How does a binder grip a surface where charged and oily side chains sit side by side? Covering hydrocarbon is usually favorable, but a polar group stripped of water needs a new partner. That is the problem at this site on a Vibrio ABC-type transport auxiliary lipoprotein component domain-containing protein.

The target sequence, possibly one domain of the protein: MFSKKTLVTLACCVSVWGCSSAVPTANEYLMMGPSVKSFSTTYNATTVIPKVEIPLYLVGTGMVLVSDSGEVTRARQHLWAEPLDSQLQRITLARLEQRLPSANWLTPFDSQSNIQPHLLISVERFDASPSGHTLMEGHWLLRNVQGKLLECGRFKHREPLNKEGYSAMAQSLTTSWLNEVVDPIAQAVSSTPSHGALQDADCQ

The starting binder, a nanobody: QLQLVESGGGLVQAGGSMRLSCAASRNIEGFLMGWHRQAPGKQRELVAKILSGFPSYADSVKGRFTISRDNTKNTVYLQMNSLKVEDTAVYYCAAYDFSDNEVYWGQGTQVTVSS

Backbone model:
Amino acid sequence: MFSKKTLVTLACCVSVWGCSSAVPTANEYLMMGPSVKSFSTTYNATTVIPKVEIPLYLVGTGMVLVSDSGEVTRARQHLWAEPLDSQLQRITLARLEQRLPSANWLTPFDSQSNIQPHLLISVERFDASPSGHTLMEGHWLLRNVQGKLLECGRFKHREPLNKEGYSAMAQSLTTSWLNEVVDPIAQAVSSTPSHGALQDADCQ
Amino acid sequence: QLQLVESGGGLVQAGGSMRLSCAASRNIEGFLMGWHRQAPGKQRELVAKILSGFPSYADSVKGRFTISRDNTKNTVYLQMNSLKVEDTAVYYCAAYDFSDNEVYWGQGTQVTVSS
Repeated sequence: MFSKKTLVTLACCVSVWGCSSAVPTANEYLMMGPSVKSFSTTYNATTVIPKVEIPLYLVGTGMVLVSDSGEVTRARQHLWAEPLDSQLQRITLARLEQRLPSANWLTPFDSQSNIQPHLLISVERFDASPSGHTLMEGHWLLRNVQGKLLECGRFKHREPLNKEGYSAMAQSLTTSWLNEVVDPIAQAVSSTPSHGALQDADCQ
Repeated sequence: QLQLVESGGGLVQAGGSMRLSCAASRNIEGFLMGWHRQAPGKQRELVAKILSGFPSYADSVKGRFTISRDNTKNTVYLQMNSLKVEDTAVYYCAAYDFSDNEVYWGQGTQVTVSS
């Protein structure tokens, strides 16, 4: 008589424990830059920072690996905490405000944005390789509202990953973006004004 | 959704000081927070904004106004010193969400500076 009640009690306990399998949790990564000193400049222009243009393989929240053969892997359990294009916009704006504090950096929602030049940044690569490096490629254009090209540049940066894991990847990509993309943009736009003779081909 | 509620407005004499508060309904970390104002018959204008602890100001208020935020209280402040009659306006708290390009507005609080 005790065995039947004991067996039912044990079966219920086993069933409860068997139904509570571990659910995979995702790690999320937010891009955050350090505090930095301003550049020695009085650059004071007003510029709009729209979302960064990203290619389709970077759309979504999964952090992206690209093999040397071009195979794309999107992590299911290692995610950007915010969409990549939005995070890049946010940290770009924050870094430009620090590097060029006399300038006015707007978003598209500021009331003056439709009359100001736009800094258009287009990413081509923003990923890590399983072989142990990050790759960051793209270009940027500064255009006025008439479409005239005021300044431009390209970027290509490869960084060895000295630590494994997606946390190291996120940190390396964030640091490379700020140091090798945003800071060079800040230096280029604050130096010598471009002439109105710039053509898109001049930025190739 | 994000809701914003301003407080601290009212009547003040020229040369005086006033502090506005903006309470958010949830975590504001990562948002671009700002104060705008609209004087009678004028367009709404940006007064001050703050992103990740880095403030910036309209030229008309530099040195007189200070924006700050307390993420633990989900609150943004505008300290207004050396107030002028031309600072008279409805002051609006705003939050820009980089994730969806949405702007959230408070209802506004009246600030009236008398001579």

Residues are numbered sequentially along each chain, not by an antibody scheme. Every structure and verdict here comes from prediction, not measurement. Each mutant is built from and compared with the reference, the best design so far.

## Position 30

What does leucine in place of Gly30 do in the binder's CDR1 loop? Computed binding goes up sharply, and this becomes the reference. Glycine only grazes target Arg90, whereas leucine rests against both Arg90 and the target's own Leu30, probably covering exposed hydrocarbon. Binder Leu51 and Phe98 also gain contact with target Leu93.

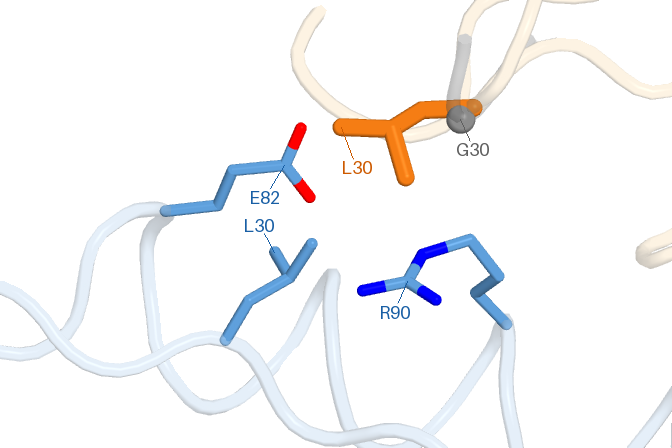
Leucine (orange) in place of Gly30 (gray), with target Leu30, Glu82 and Arg90 (blue). The close-ups each come from a single predicted structure, whose polar contacts are dashed; the text goes by what most predictions agree on, which may be fewer bonds.

## An amide at 30

How about asparagine in place of the binder's new Leu30? It is expected to hurt. Asparagine hydrogen-bonds to target Glu82 but loses Arg90, and binder Phe98 leaves target Leu93. The bond apparently cannot repay the lost packing.

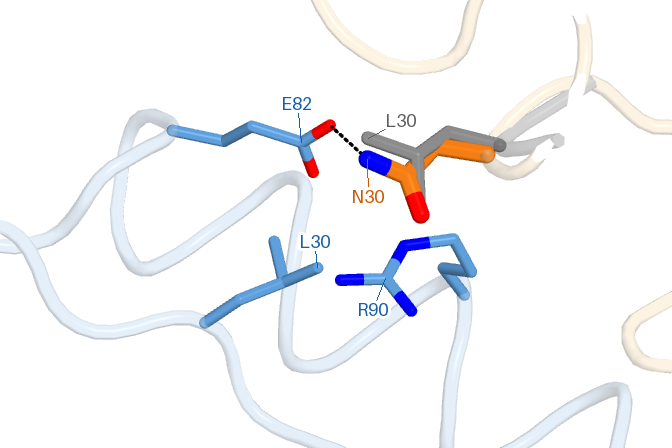
Asparagine in place of Leu30, with target Leu30, Glu82 and Arg90.

## Positions 96 and 98

Can CDR3 take lysine in place of Tyr96 and methionine in place of Phe98? Computed binding falls steeply. In the reference, Tyr96 lies against target Thr107 and Phe109, and Phe98 against target Gln89, Arg90 and Leu93. The mutant cannot be placed reliably, so the rings may matter, but neither replacement can be singled out.

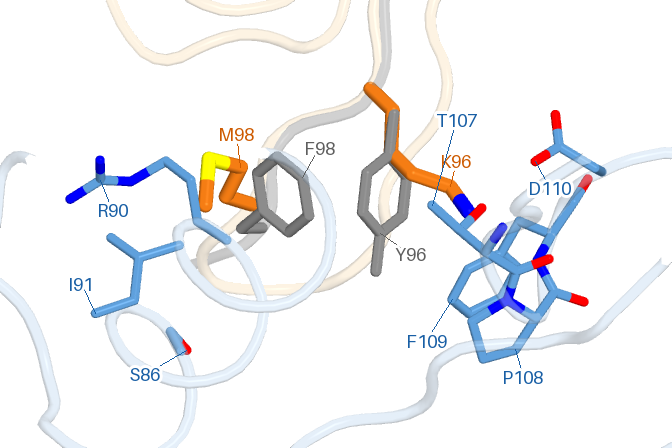
Lysine and methionine in place of Tyr96 and Phe98, overlaid on the reference pose near target Arg90, Thr107 and Phe109.

## Position 101

What comes of glutamine in place of Asn101 in CDR3? It is expected to help greatly, and is kept. Still touching target Phe109, the longer side chain also meets target Lys51 and hydrogen-bonds to Gln89, as binder Tyr96 now does too. An extra methylene seems to bring the amide within reach.

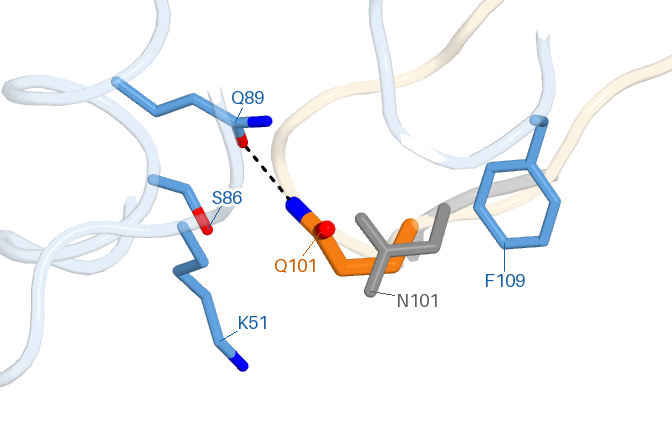
Glutamine in place of Asn101, with target Lys51, Gln89 and Phe109.

## Positions 54 and 103

What about lysine in place of Phe54 in CDR2, plus methionine in place of Val103 in CDR3? Computed binding goes down. Lysine keeps the ring's contact with target Gln98 but loses Glu97, despite their opposite charges. Methionine only brushes target Phe109, where valine sits snugly. Either loss could be responsible.

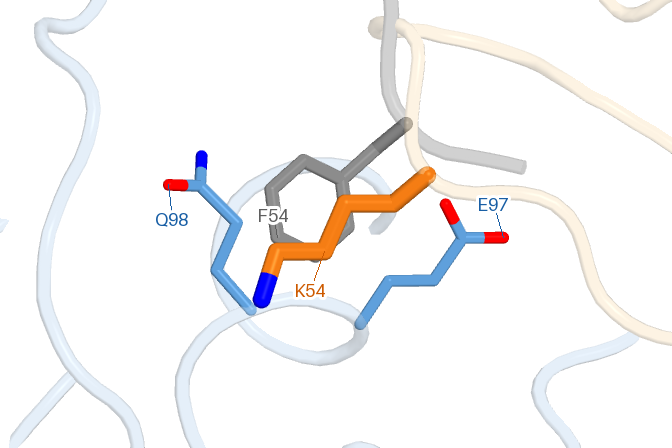
Lysine in place of Phe54, with target Glu97 and Gln98.

## Positions 30 and 32

How does CDR1 fare with lysine in place of Leu30 and asparagine in place of Leu32? The pair is expected to hurt badly. Neither newcomer holds a steady contact, so the packing on target Leu30 and Arg90 disappears. New contacts from binder His36 to target Asp110 and Ser111 evidently do not compensate.

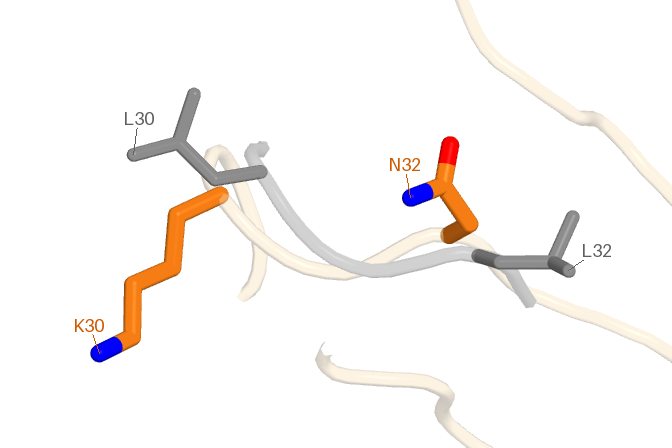
Lysine and asparagine in place of Leu30 and Leu32, with the old binder overlaid on the new pose.

## Position 102

Does isoleucine in place of Glu102 in CDR3 matter? Computed binding drops a long way, with no dependable pose. Glu102 has no stable partner on the target, so the contacts do not explain this.

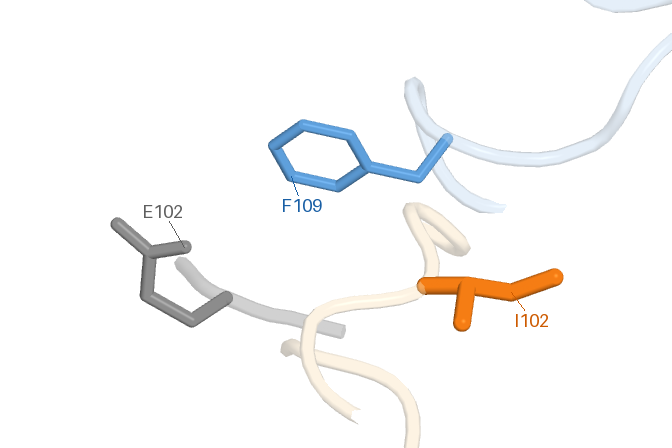
Isoleucine in place of Glu102, overlaid on the reference pose near target Phe109.

## Positions 52 and 96

What if the binder has phenylalanine in place of both Ser52 and Tyr96? Computed binding goes up, and both are carried forward. In CDR2, Ser52 hardly reaches target Ala94, while the ring covers Met32, Arg90 and Ala94. Phe96 stays against target Thr107 and Phe109 but loses the hydrogen bond to Gln89. The added packing is a plausible cause, though this mutant cannot separate the replacements.

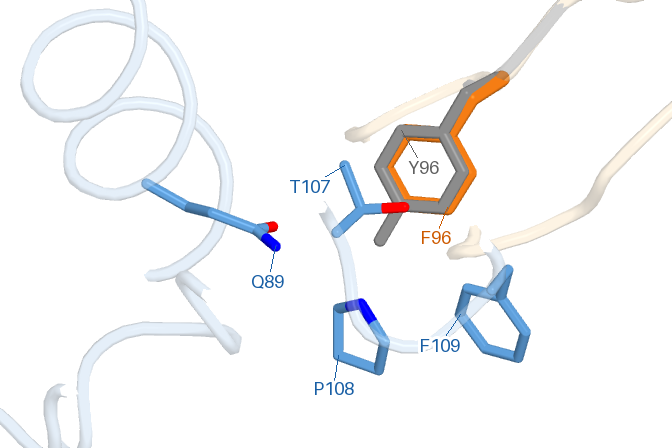
Phenylalanine in place of Tyr96, with target Gln89, Thr107, Pro108 and Phe109.

## Position 30 revisited

In this new setting, how does asparagine in place of binder Leu30 do? Again it is expected to hurt. It bonds to target Glu82 and this time still touches Arg90, but gives up target Leu30 and a backbone hydrogen bond to Arg90. Binder Phe52 also loses target Met32.

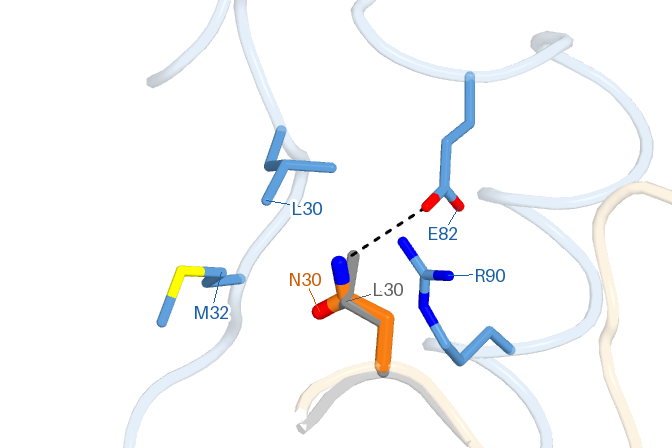
Asparagine in place of Leu30, with target Leu30, Met32, Glu82 and Arg90.

## Positions 56 and 99

What follows from lysine in place of Ser56 in CDR2 and valine in place of Ser99 in CDR3? Together they are expected to help, and join the reference. Where serine only skims target Glu97, lysine forms a salt bridge and also hydrogen-bonds to the backbone of target Pro101 and Ala103. Valine keeps target Glu82, adding Pro83 and a backbone hydrogen bond to Lys51. Both replacements may contribute, although binder Val103 loses target Phe109.

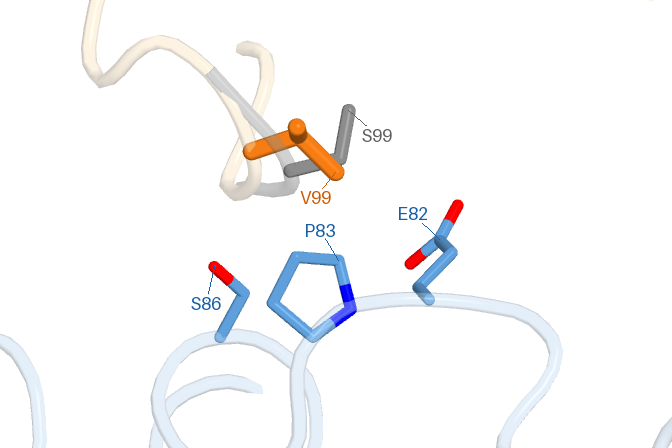
Valine in place of Ser99, with target Glu82, Pro83 and Ser86.

## Positions 56 and 98

How does the binder respond to methionine in place of Lys56 and arginine in place of Phe98? Computed binding plunges, and no trustworthy pose emerges. Methionine cannot make lysine's salt bridge, and arginine would bring positive charge near target Arg90, but either explanation is only an inference.

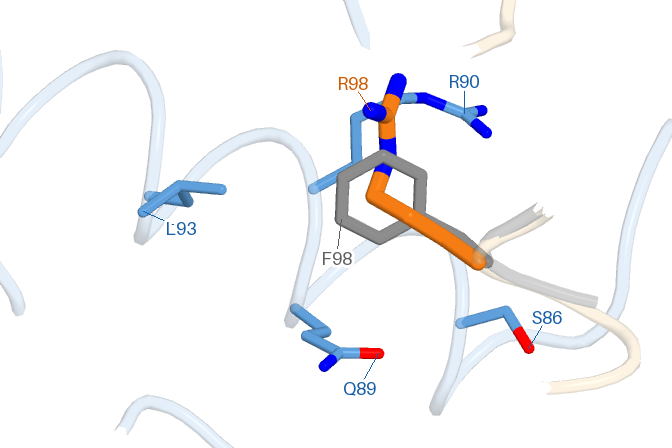
Arginine in place of Phe98, overlaid on the reference pose near target Ser86, Gln89, Arg90 and Leu93.

## Positions 95 and 99

And proline in place of Ala95 with isoleucine in place of Val99, both in CDR3? This is expected to hurt. Proline loses alanine's faint touch on target Phe109 and may strain the backbone. Isoleucine retains target Glu82 but not Pro83 or Lys51, and binder Phe98 slips off target Leu93.

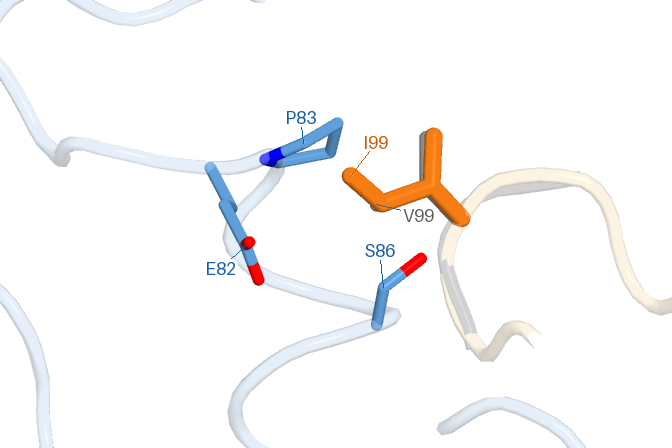
Isoleucine in place of Val99, with target Glu82, Pro83 and Ser86.

## Position 54

What does valine in place of binder Phe54 change? Computed binding holds about level, so the reference stays. Valine keeps target Gln98 and loses Ser35, suggesting that the ring's extra reach adds little.

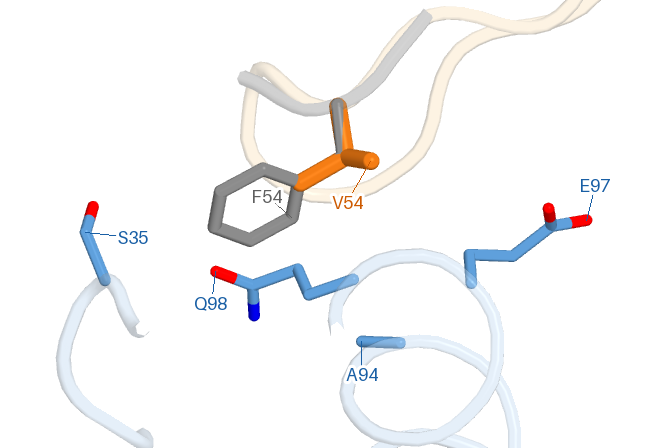
Valine in place of Phe54, with target Ser35, Glu97 and Gln98.

## Position 51

Does glutamine in place of Leu51 suit CDR2? Computed binding declines. Leucine lies along the target helix at Arg90, Leu93 and Ala94. Glutamine instead hydrogen-bonds to target Glu97 and the backbone of Trp105, while binder Lys49 loses its own bond to that backbone. Packing again seems worth more than the polar contacts replacing it.

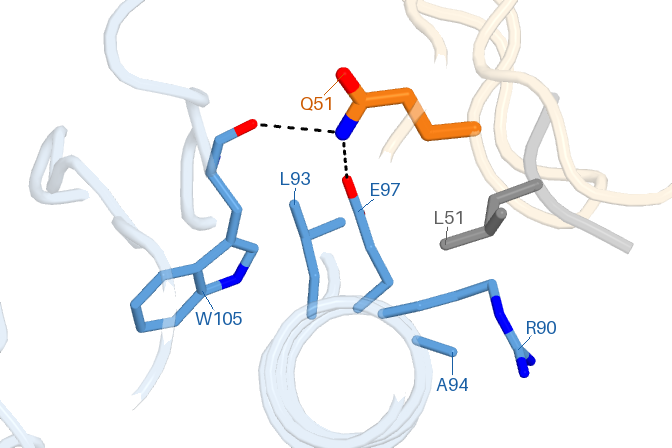
Glutamine in place of Leu51, with target Arg90, Leu93, Ala94, Glu97 and Trp105.

## Positions 32 and 56

What of a binder with valine in place of Leu32 and histidine in place of Lys56? The combination is expected to hurt. Leu32 now touches target Phe109, which the shorter valine misses. Histidine contacts target Glu97 and hydrogen-bonds to Asn104, but lacks lysine's salt bridge and bonds to the target backbone. The cost could lie at either position.

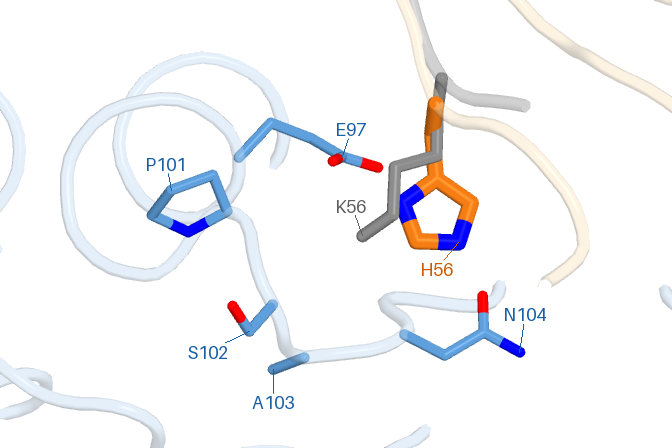
Histidine in place of Lys56, with target Glu97, Pro101, Ala103 and Asn104.

## Position 31

Does methionine in place of Phe31 in CDR1 make a difference? Predicted binding is essentially unchanged, and Phe31 stays. Neither side chain consistently engages the target.

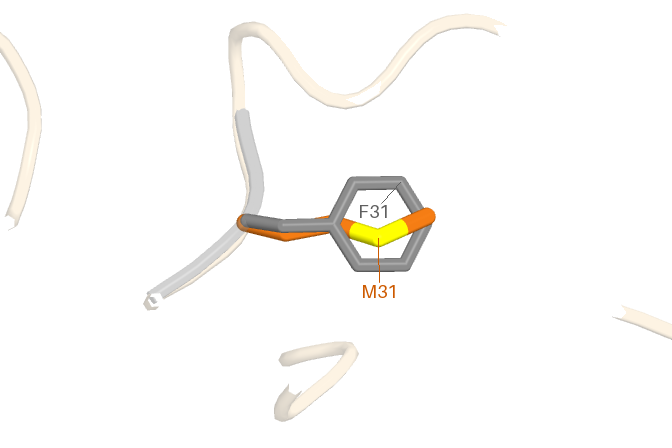
Methionine in place of Phe31 on the binder.

## Positions 52 and 96 revisited

What happens with leucine in place of binder Phe52 and tyrosine in place of Phe96? Computed binding barely moves, leaving the reference as it is. Leucine keeps target Met32 and Arg90 but loses Ala94, while tyrosine restores the hydrogen bond to target Gln89. Both may be neutral, or they may cancel.

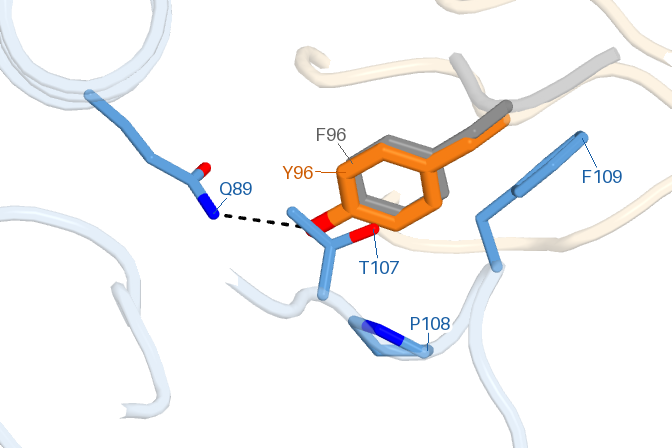
Tyrosine in place of Phe96, with target Gln89, Thr107, Pro108 and Phe109.

## What the target wants

The best design overall: QLQLVESGGGLVQAGGSMRLSCAASRNIELFLMGWHRQAPGKQRELVAKILFGFPKYADSVKGRFTISRDNTKNTVYLQMNSLKVEDTAVYYCAAFDFVDQEVYWGQGTQVTVSS

It carries Leu30, Phe52, Lys56, Phe96, Val99 and Gln101, and its computed binding is far above that of the start.

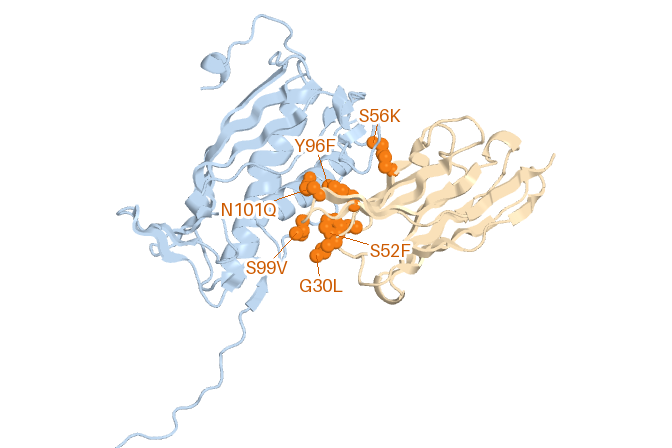
The final complex, with the target pale blue, the binder pale orange and changed side chains as orange spheres.

The predictions favor hydrophobic binder side chains around target Arg90 and its neighbors: leucines at 30 and 51, phenylalanine at 98, and phenylalanine or perhaps leucine at 52. A second cluster surrounds target Phe109, including binder Leu32, framework His36 and Leu46, and an aromatic ring at 96.

Polar groups are favored where they add contacts without sacrificing packing, as with binder Gln101 at target Gln89. Binder Lys56, at target Glu97, is favored together with the compact Val99. Binder positions 31 and 54 show some tolerance.

The predictions argue against trading the leucines at 30 and 51 for hydrogen-bonding amides, against the tested pairs that put positive charge at 96 or 98 or remove Lys56, and against assuming that a residue without target contacts, such as binder Glu102, is free to change.